# Shaping a minibinder against the flagellar chaperone FliS

The surface that this binder covers on FliS, a flagellar secretion chaperone from Succinivibrionaceae, is mostly helical. A nonpolar patch of isoleucine, methionine and proline is bordered by positively charged side chains and a stretch of small or polar residues. The binder is a 70-residue protein that lays two helices across it. Every structure and binding outcome described here is a computed prediction, and none has been measured in the laboratory.

Target sequence: MYGRNLRAYQKTNLEAELSVADPHRIVQMMFEGLLERLAQIKGAIERKDYAYKADRVTKALGIVNGLQSALDRSQDPELYERMYALYDYLKELINRASMDLTMEPLDEAARLIAPIKQAWDKITPEAKAEAYARQHG

Starting binder: SEKEERKENILDELAAKLQKVAKIEQAIIDALRKEGASEKAIKKVRKKFAARRNAIIRTAFKKIQEVENE

This is the structural model for those sequences.
């Protein structure tokens, strides 16, 4: 085996491991930002600050769309379909709170997100690197 | 804070770009199916777009890291 080929192979594996680690933190931040935006919508409704509410609703829906668009169907299509439907339901809840000027749908959205975020937060860089290695060798 | 606002803007831009890319991917897949393309051809398109999403995410992560290190 040529040394040049070995170095190229090792570099590719390192870049792939960094790629797996990078998405974990970004997704954490998206969940954190979504929960914060849900709280901000609630506060805006309480204050009757409807311009701020509209802005926060738009940005909350944007984060949900991003999370939904990042889903990967290839490994577990059944889980993909369930998560896709959950994100659709989250958007419905956010729109309902905005239209009705009520806070209960936002509380339900937060309750649905919390266990997903908790599970995501428990994934460690070592566990992610091991999962990637199993998938690609 | 100013750092938190900048990170929020980066996440908003990421989310919008992921949604745009997902819409383009679906439009291409819909067109291919209308033309009778094989599932193998469709899978190849999905793989290309998965790599494109990963690249977009990595770029956003680097931007976030730069803000955090300032």
């Amino acid at each position: 085996m040529y040394g040049r080929n070995l170095r190229a192979y090792q570099k590719t594996n390192l870049e792939a491991e960094l790629s797996v680690a990078d998405p974990h933190r970004i997704v954490q931040m998206m969940f954190e930002g979504l929960l914060e935006r849900l709280a901000q919508i609630k506060g805006a409704i309480e204050r009757k600050d409807y311009a701020y509410k509209a802005d926060r609703v738009t940005k909350a829906l944007g984060i949900v769309n991003g999370l939904q668009s990042a889903l990967d169907r290839s490994q577990d299509p059944e889980l993909y379909e369930r998560m896709y439907a959950l994100y659709d339901y989250l958007k419905e809840l956010i729109n309902r709170a905005s239209m009705d000027l009520t806070m209960e749908p936002l509380d339900e959205a937060a309750r649905l997100i919390a266990p997903i975020k908790q599970a995501w937060d428990k994934i460690t860089p070592e566990a992610k690197a091991e999962a990637y290695a199993r998938q690609h060798g | 804070s100013e750092k938190e606002e900048r990170k929020e803007n980066i996440l908003d831009e990421l989310a919008a770009k992921l949604q745009k890319v997902a819409k383009i991917e679906q439009a291409i897949i819909d067109a291919l199916r209308k033309e009778g393309a094989s599932e193998k051809a469709i899978k190849k398109v999905r793989k290309k777009f998965a790599a494109r999403r990963n690249a977009i995410i990595r770029t956003a992560f680097k931007k976030i890291q730069e803000v955090e290190n300032e």

On binder helix 1, Glu8 forms salt bridges with target Arg37 and Arg56, while Asp12 pairs with Arg37 and rests against Lys59. Binder Lys7 and Leu11 touch target Met29, and Ala15, Leu18, Gln19 and Ala22 meet target Ile63, Gly66, Asn65 and Ser69, respectively. On helix 2, Ile57 covers target Pro23 and Ile26, Arg58 meets target Ser19, Phe61 lies against target Arg25 and Ile26, and Ile64 touches target Met29.

All substitutions are in the binder. Each mutant is made from, and compared with, the template, meaning the best design so far.

## Mutant 1

Is binding to the target enhanced by the Asp12Tyr/Phe61Met mutant?

Prediction: No, it is greatly diminished. Tyrosine cannot keep the salt bridge to target Arg37, and methionine puts a flexible chain where a ring lies against target Arg25 and Ile26. The mutant cannot be placed reliably on FliS, and either substitution could be responsible.

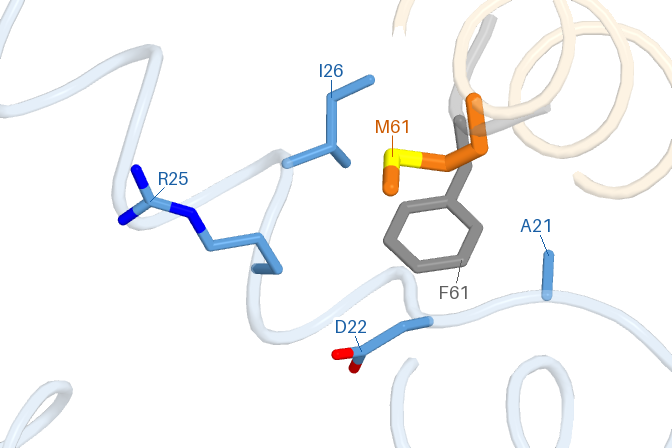
Phe61Met beside target Ala21, Asp22, Arg25 and Ile26, with the old side chain gray, the new one orange and target residues blue. Dashes in these pictures mark polar contacts in a single prediction; the text follows the consensus of the predictions, so the two can differ.

## Mutant 2

What does Ala15Val/Leu18Ala do to the binder's affinity for the target?

Prediction: Lowers it sharply. Valine adds a branched side chain, less suited to helices, against target Ile63, while alanine removes most of the bulk over target Gly66. Crowding at one spot and a gap at the other are plausible, but there is no dependable bound structure to check.

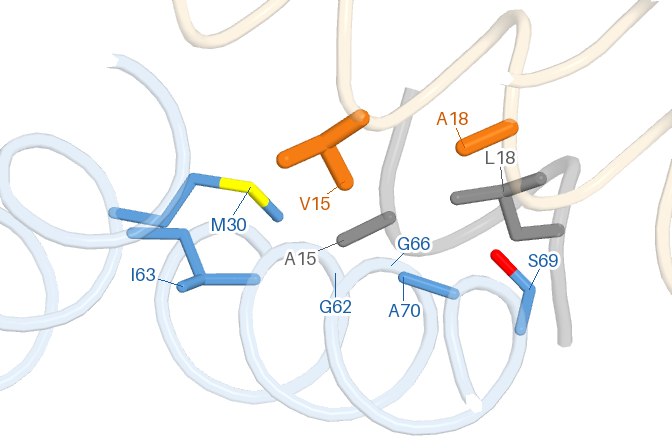
Ala15Val/Leu18Ala with target Met30, Ile63, Gly66 and their neighbors.

## Mutant 3

Is binding to the target preserved, improved, or reduced following Gln19Glu?

Prediction: Reduced. Both side chains rest against target Asn65, so the contacts do not explain the loss. One possibility is that a charged group costs more to shield from water here than a neutral amide of the same size.

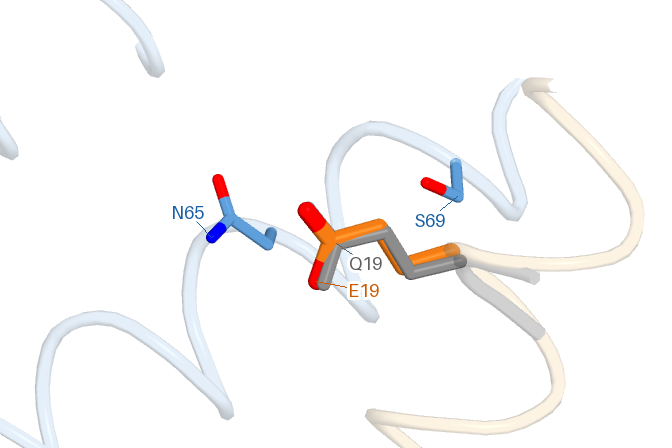
Gln19Glu beside target Asn65 and Ser69.

## Mutant 4

Does Glu8Arg impair binding to the target?

Prediction: Yes, binding is impaired. Binder Glu8 pairs with target Arg37 and Arg56, and after the charge reversal no clear binding arrangement emerges. The likely reason is that attraction to these arginines turns into repulsion.

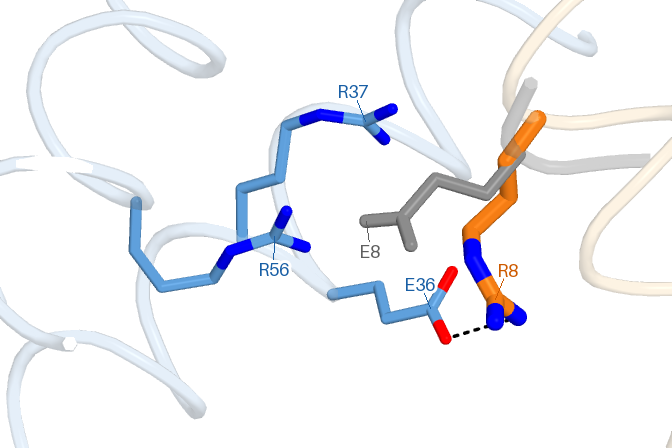
Glu8Arg with target Glu36, Arg37 and Arg56.

## Mutant 5

Is binding enhanced by the Glu8Asp/Asp12Arg mutant?

Prediction: No, it is severely diminished. Position 8 stays acidic but has less reach toward target Arg37 and Arg56, and position 12 turns positive beside target Arg37 and Lys59. Disrupted charge pairing is a reasonable inference, though the mutant's placement is uncertain and the two effects cannot be separated.

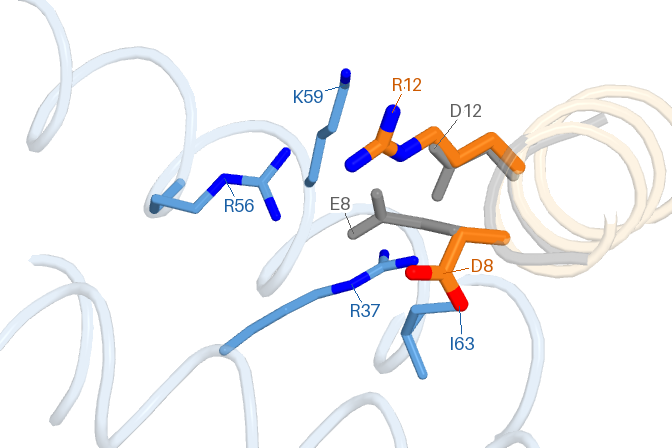
Glu8Asp/Asp12Arg laid onto the template's pose, with target Arg37, Arg56, Lys59 and Ile63.

## Mutant 6

What does Arg46Tyr/Phe61His do to the binder's affinity?

Prediction: Raises it. On binder helix 2, Arg46 has no lasting partner, whereas tyrosine lies against Arg73 in a target loop and hydrogen-bonds to it. A neutral, polar ring may suit that arginine better than another positive charge does. Histidine at 61 keeps the contact with target Ile26 but loses target Arg25 in this model.

Elsewhere, binder Arg53 now reaches target Ala70, and binder Ile64 reaches target Ile26. Neither substitution can take sole credit, and both pass into the new template.

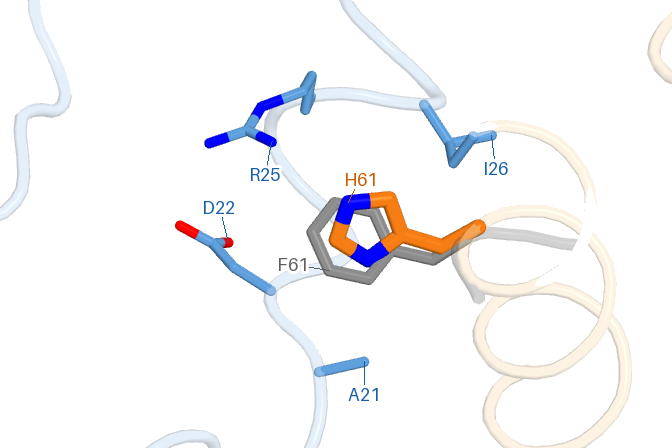
Phe61His beside target Ala21, Asp22, Arg25 and Ile26.

## Mutant 7

Is binding preserved, improved, or reduced following Leu11Phe/Leu18Lys?

Prediction: Greatly reduced. These helix 1 leucines cover target Met29 and Gly66, respectively. Phenylalanine may be too bulky for the first site, and lysine may bury an unpaired charge at the second. Without a trustworthy model of the complex, both ideas remain conjecture.

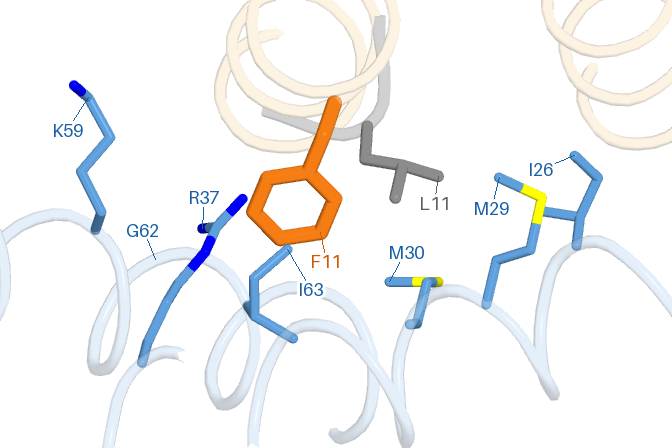
Leu11Phe laid onto the template's pose, with target residues including Ile26, Met29, Met30 and Ile63.

## Mutant 8

Does Arg53Lys impair binding to the target?

Prediction: No, it improves binding substantially. Arginine at this helix 2 position rests on target Ala70, while lysine lies against target Ser69 and hydrogen-bonds to its backbone. The charge is unchanged, so the gain probably reflects how the shorter side chain and its compact tip fit.

Binder Lys43 and Ala50 also gain contacts with target Ser74 and Asp72, respectively. The improvement comes despite binder Arg33 approaching the similarly charged target Arg73. Lys53 joins the template.

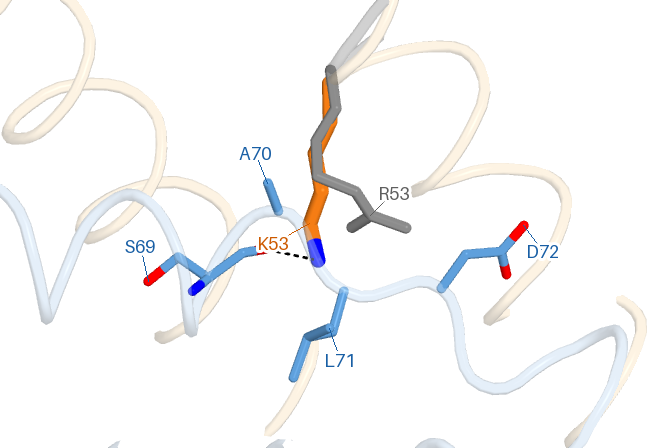
Arg53Lys with target Ser69, Ala70, Leu71 and Asp72.

## Mutant 9

Is binding enhanced by the Asp12Pro mutant?

Prediction: No, it is strongly diminished. The acid that pairs with target Arg37 and touches Lys59 is gone, and the binder finds no well-defined position. Proline also lacks the backbone hydrogen needed for helical hydrogen bonding, so it may distort helix 1.

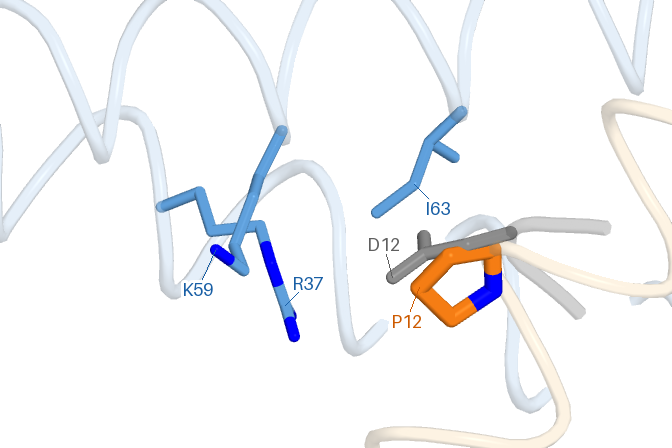
Asp12Pro beside target Arg37, Lys59 and Ile63.

## Mutant 10

What does Ile64Val do to the binder's affinity?

Prediction: Nothing meaningful; affinity holds steady. Valine is one carbon smaller but still reaches target Ile26 and Met29, which seems sufficient near the end of helix 2. Binder His61 loses contacts that it has in the current template with target Ala21 and Asp22. Meanwhile, binder Lys7 gains target Met29, and binder Lys53 gains a hydrogen bond to the backbone of target Leu71. The template keeps Ile64.

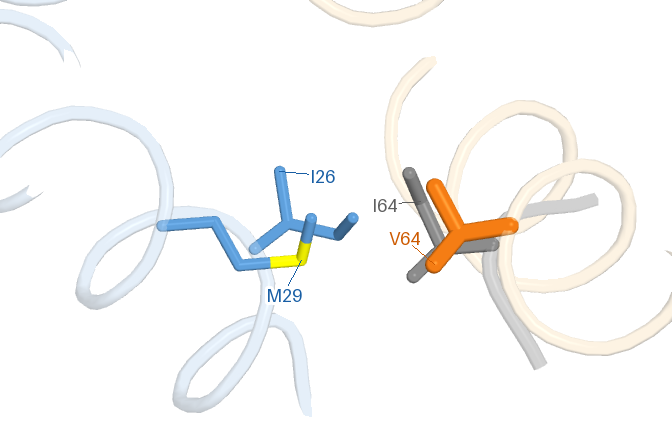
Ile64Val with target Ile26 and Met29.

## Mutant 11

Is binding preserved, improved, or reduced following Leu18Phe/Arg58Ala?

Prediction: Reduced by a wide margin. Phenylalanine extends the contact at target Gly66 to Met30, Ser69 and Ala70, while alanine gives up the arginine's glancing contact with target Ala21 and Pro23. Binder Lys53 shifts its packing from target Ser69 to Ala70 and bonds to the Leu71 backbone. Binder Asp12 and Lys43 lose target Lys59 and Ser74, respectively.

The larger ring may unsettle the binder's seating, although removing Arg58 could also matter. More contact at one position does not guarantee a better design.

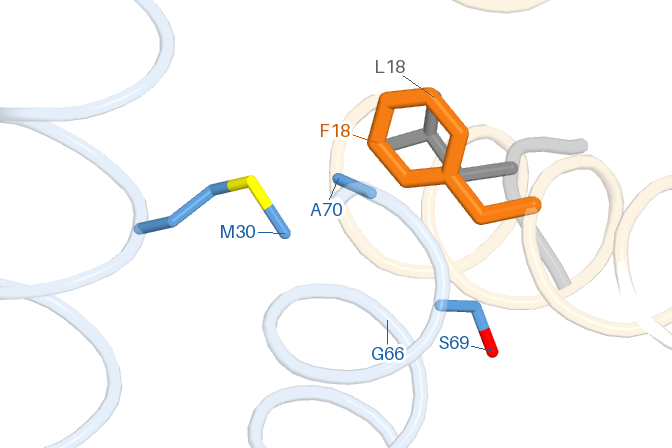
Leu18Phe with target Met30, Gly66, Ser69 and Ala70.

## Mutant 12

Does Lys53Tyr/His61Ile impair binding to the target?

Prediction: Yes, binding is severely impaired. In the template, Lys53 hydrogen-bonds to the backbone of target Ser69, and His61 to that of target Asp22 while nestling among Ala21, Arg25 and Ile26. Tyrosine has a very different shape from lysine, and the isoleucine side chain cannot hydrogen-bond. Both anchors may therefore be lost, but the modelled complex is too uncertain to tell.

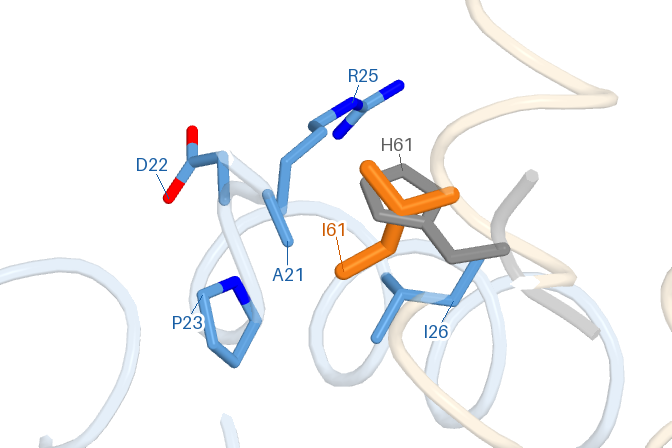
His61Ile with target Ala21, Asp22, Pro23, Arg25 and Ile26.

## Mutant 13

Is binding enhanced by the Lys53Ile mutant?

Prediction: No, it is greatly diminished. Isoleucine touches target Ala70 but cannot replace the hydrogen bond to the Ser69 backbone, and binder Lys43 loses target Ser74. Together with the arginine comparison, this suggests that position 53 benefits from a precisely placed hydrogen-bond donor.

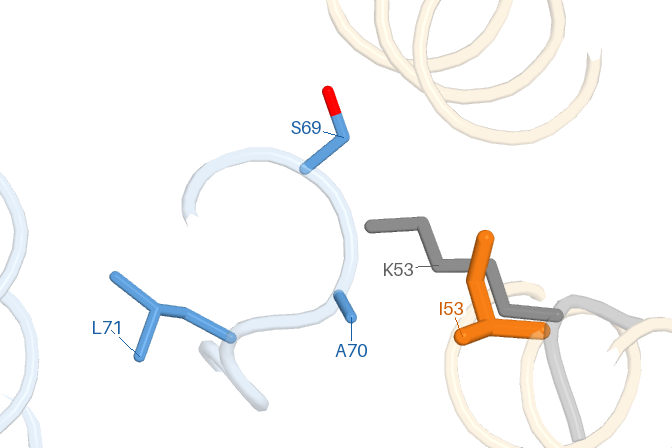
Lys53Ile beside target Ser69, Ala70 and Leu71.

## Mutant 14

What does Leu11Lys/Tyr46Asn do to the binder's affinity?

Prediction: Lowers it steeply. Lysine brings a charge to the place where leucine meets nonpolar target Ile26 and Met29, and asparagine removes the ring lying against target Arg73 and Ser74. Either could be costly, and no convincing bound arrangement remains.

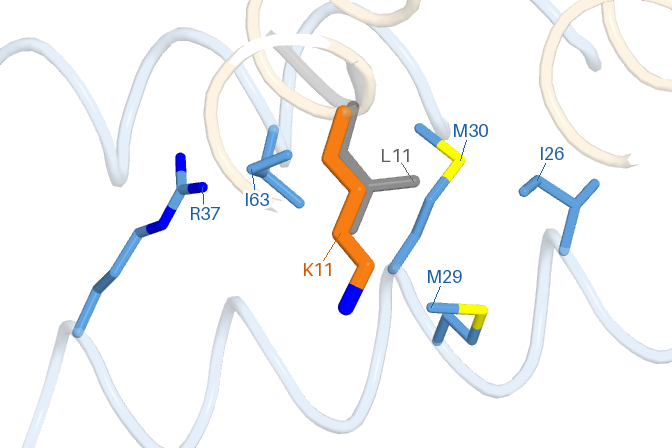
Leu11Lys laid onto the template's pose, with target Ile26, Met29, Met30, Arg37 and Ile63.

## Mutant 15

Is binding preserved, improved, or reduced following Ile57Lys?

Prediction: Improved. Like isoleucine, lysine at this helix 2 position lies against target Pro23 and Ile26. Its long hydrocarbon stem presumably supplies the packing while the charged tip stays in water. Binder Leu14 gains target Ile26 and Met30, and binder Arg58 settles against target Ala21, so some of the benefit may come from better seating overall. Lys57 is carried forward.

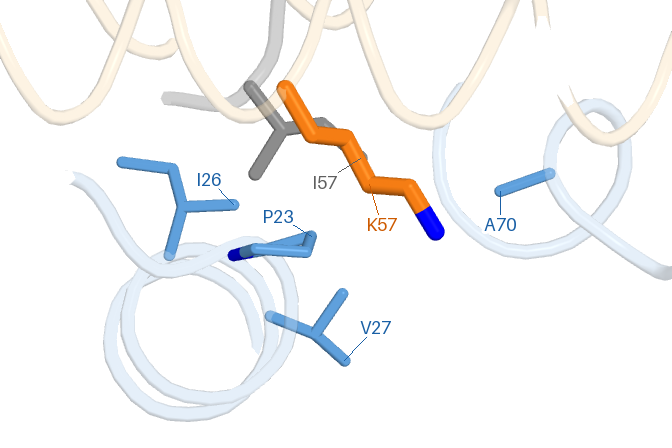
Ile57Lys with target Pro23, Ile26, Val27 and Ala70.

## Mutant 16

Does Tyr46Thr/Lys57Asn impair binding to the target?

Prediction: Yes, binding is heavily impaired. Where tyrosine rests against target Arg73 and Ser74, threonine only grazes Asp72 and Ser74. Asparagine still meets target Pro23 and Ile26, but offers them a shorter, polar side chain. A looser hold on the loop and a poorer match to the nonpolar patch could each contribute.

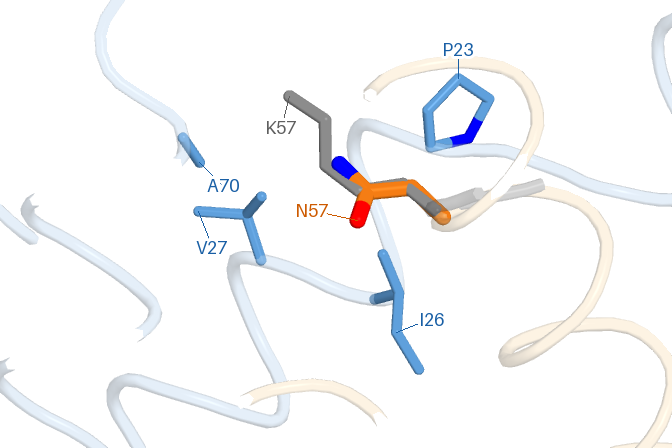
Lys57Asn with target Pro23, Ile26, Val27 and Ala70.

## Mutant 17

Is binding enhanced by the Lys43Gln mutant?

Prediction: No, it is essentially unaltered. Lysine on helix 2 rests against target Ser74, whereas glutamine merely brushes Arg73 and Ser74. Binder Tyr46 regains a hydrogen bond to target Arg73, which may offset the lighter contact. The template keeps Lys43.

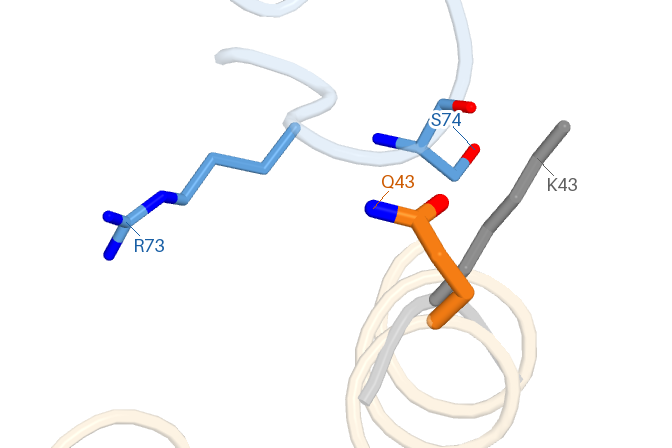
Lys43Gln beside target Arg73 and Ser74.

## Mutant 18

What does Asp12Glu/Ala15Tyr do to the binder's affinity?

Prediction: Lowers it. The longer acid moves its salt bridge from target Arg37 to Lys59, and tyrosine reaches beyond target Ile63 to Met30 and Gly62. However, binder Glu8 stops packing against target Arg37, and binder Leu11 loses target Ile26 and Met29. The ring may prop helix 1 away from FliS, though the changed acid could share the responsibility.

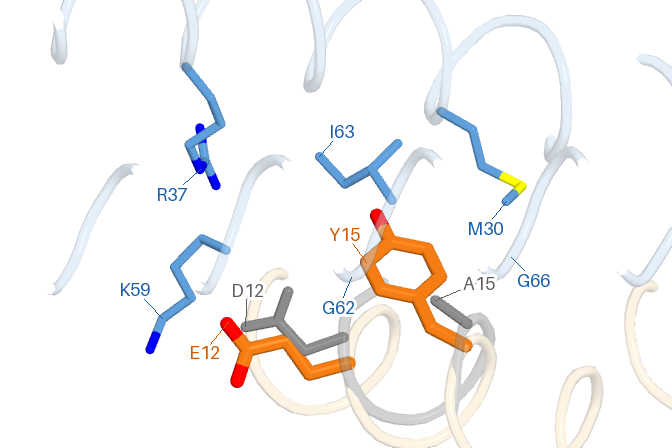
Asp12Glu/Ala15Tyr with target residues including Met30, Arg37, Lys59, Gly62 and Ile63.

## The resulting design

The best design is mutant 15, which carries Arg46Tyr/Arg53Lys/Ile57Lys/Phe61His, all on helix 2. It is predicted to bind far better than the starting binder, and its interface is modelled with confidence.

Final binder: SEKEERKENILDELAAKLQKVAKIEQAIIDALRKEGASEKAIKKVYKKFAARKNAIKRTAHKKIQEVENE

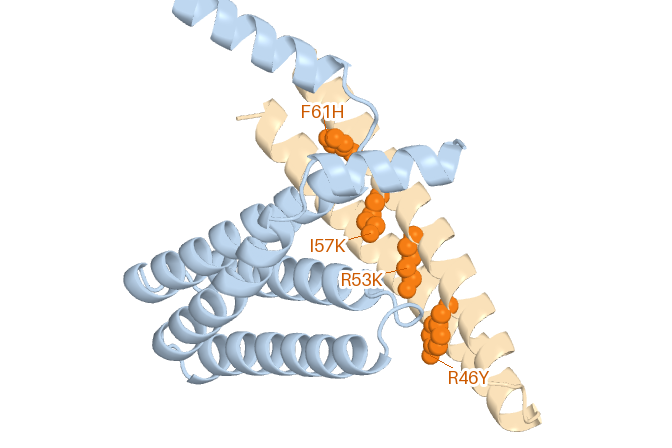
The whole final complex, with FliS pale blue, the binder pale orange and side chains that differ from the start as orange spheres.

## What FliS wants from a binder

On binder helix 1, the predictions favor acids at positions 8 and 12, facing target Arg37, Arg56 and Lys59, and neutral glutamine at 19. They also favor retaining Leu11 and Leu14 on the nonpolar patch, a small Ala15 against target Ile63, and Leu18. The evidence for positions 11, 15 and 18 comes from paired substitutions, and that for 14 from contacts alone.

On helix 2, the clearest preference is lysine at 53, hydrogen-bonded to the backbone of target Ser69. Lysine at 57 suits target Pro23 and Ile26. Two polar rings are favored as a pair: Tyr46 against target Arg73 and Ser74, and His61 beside target Asp22 and Ile26. Position 64 accepts isoleucine or valine, and position 43 lysine or glutamine.

The predictions argue against positive charges facing the target's basic cluster, proline within helix 1, and an acid at 19. More tentatively, they discourage extra bulk at 11, 15 or 18, lysine at 11 or 18, and small replacements for Tyr46.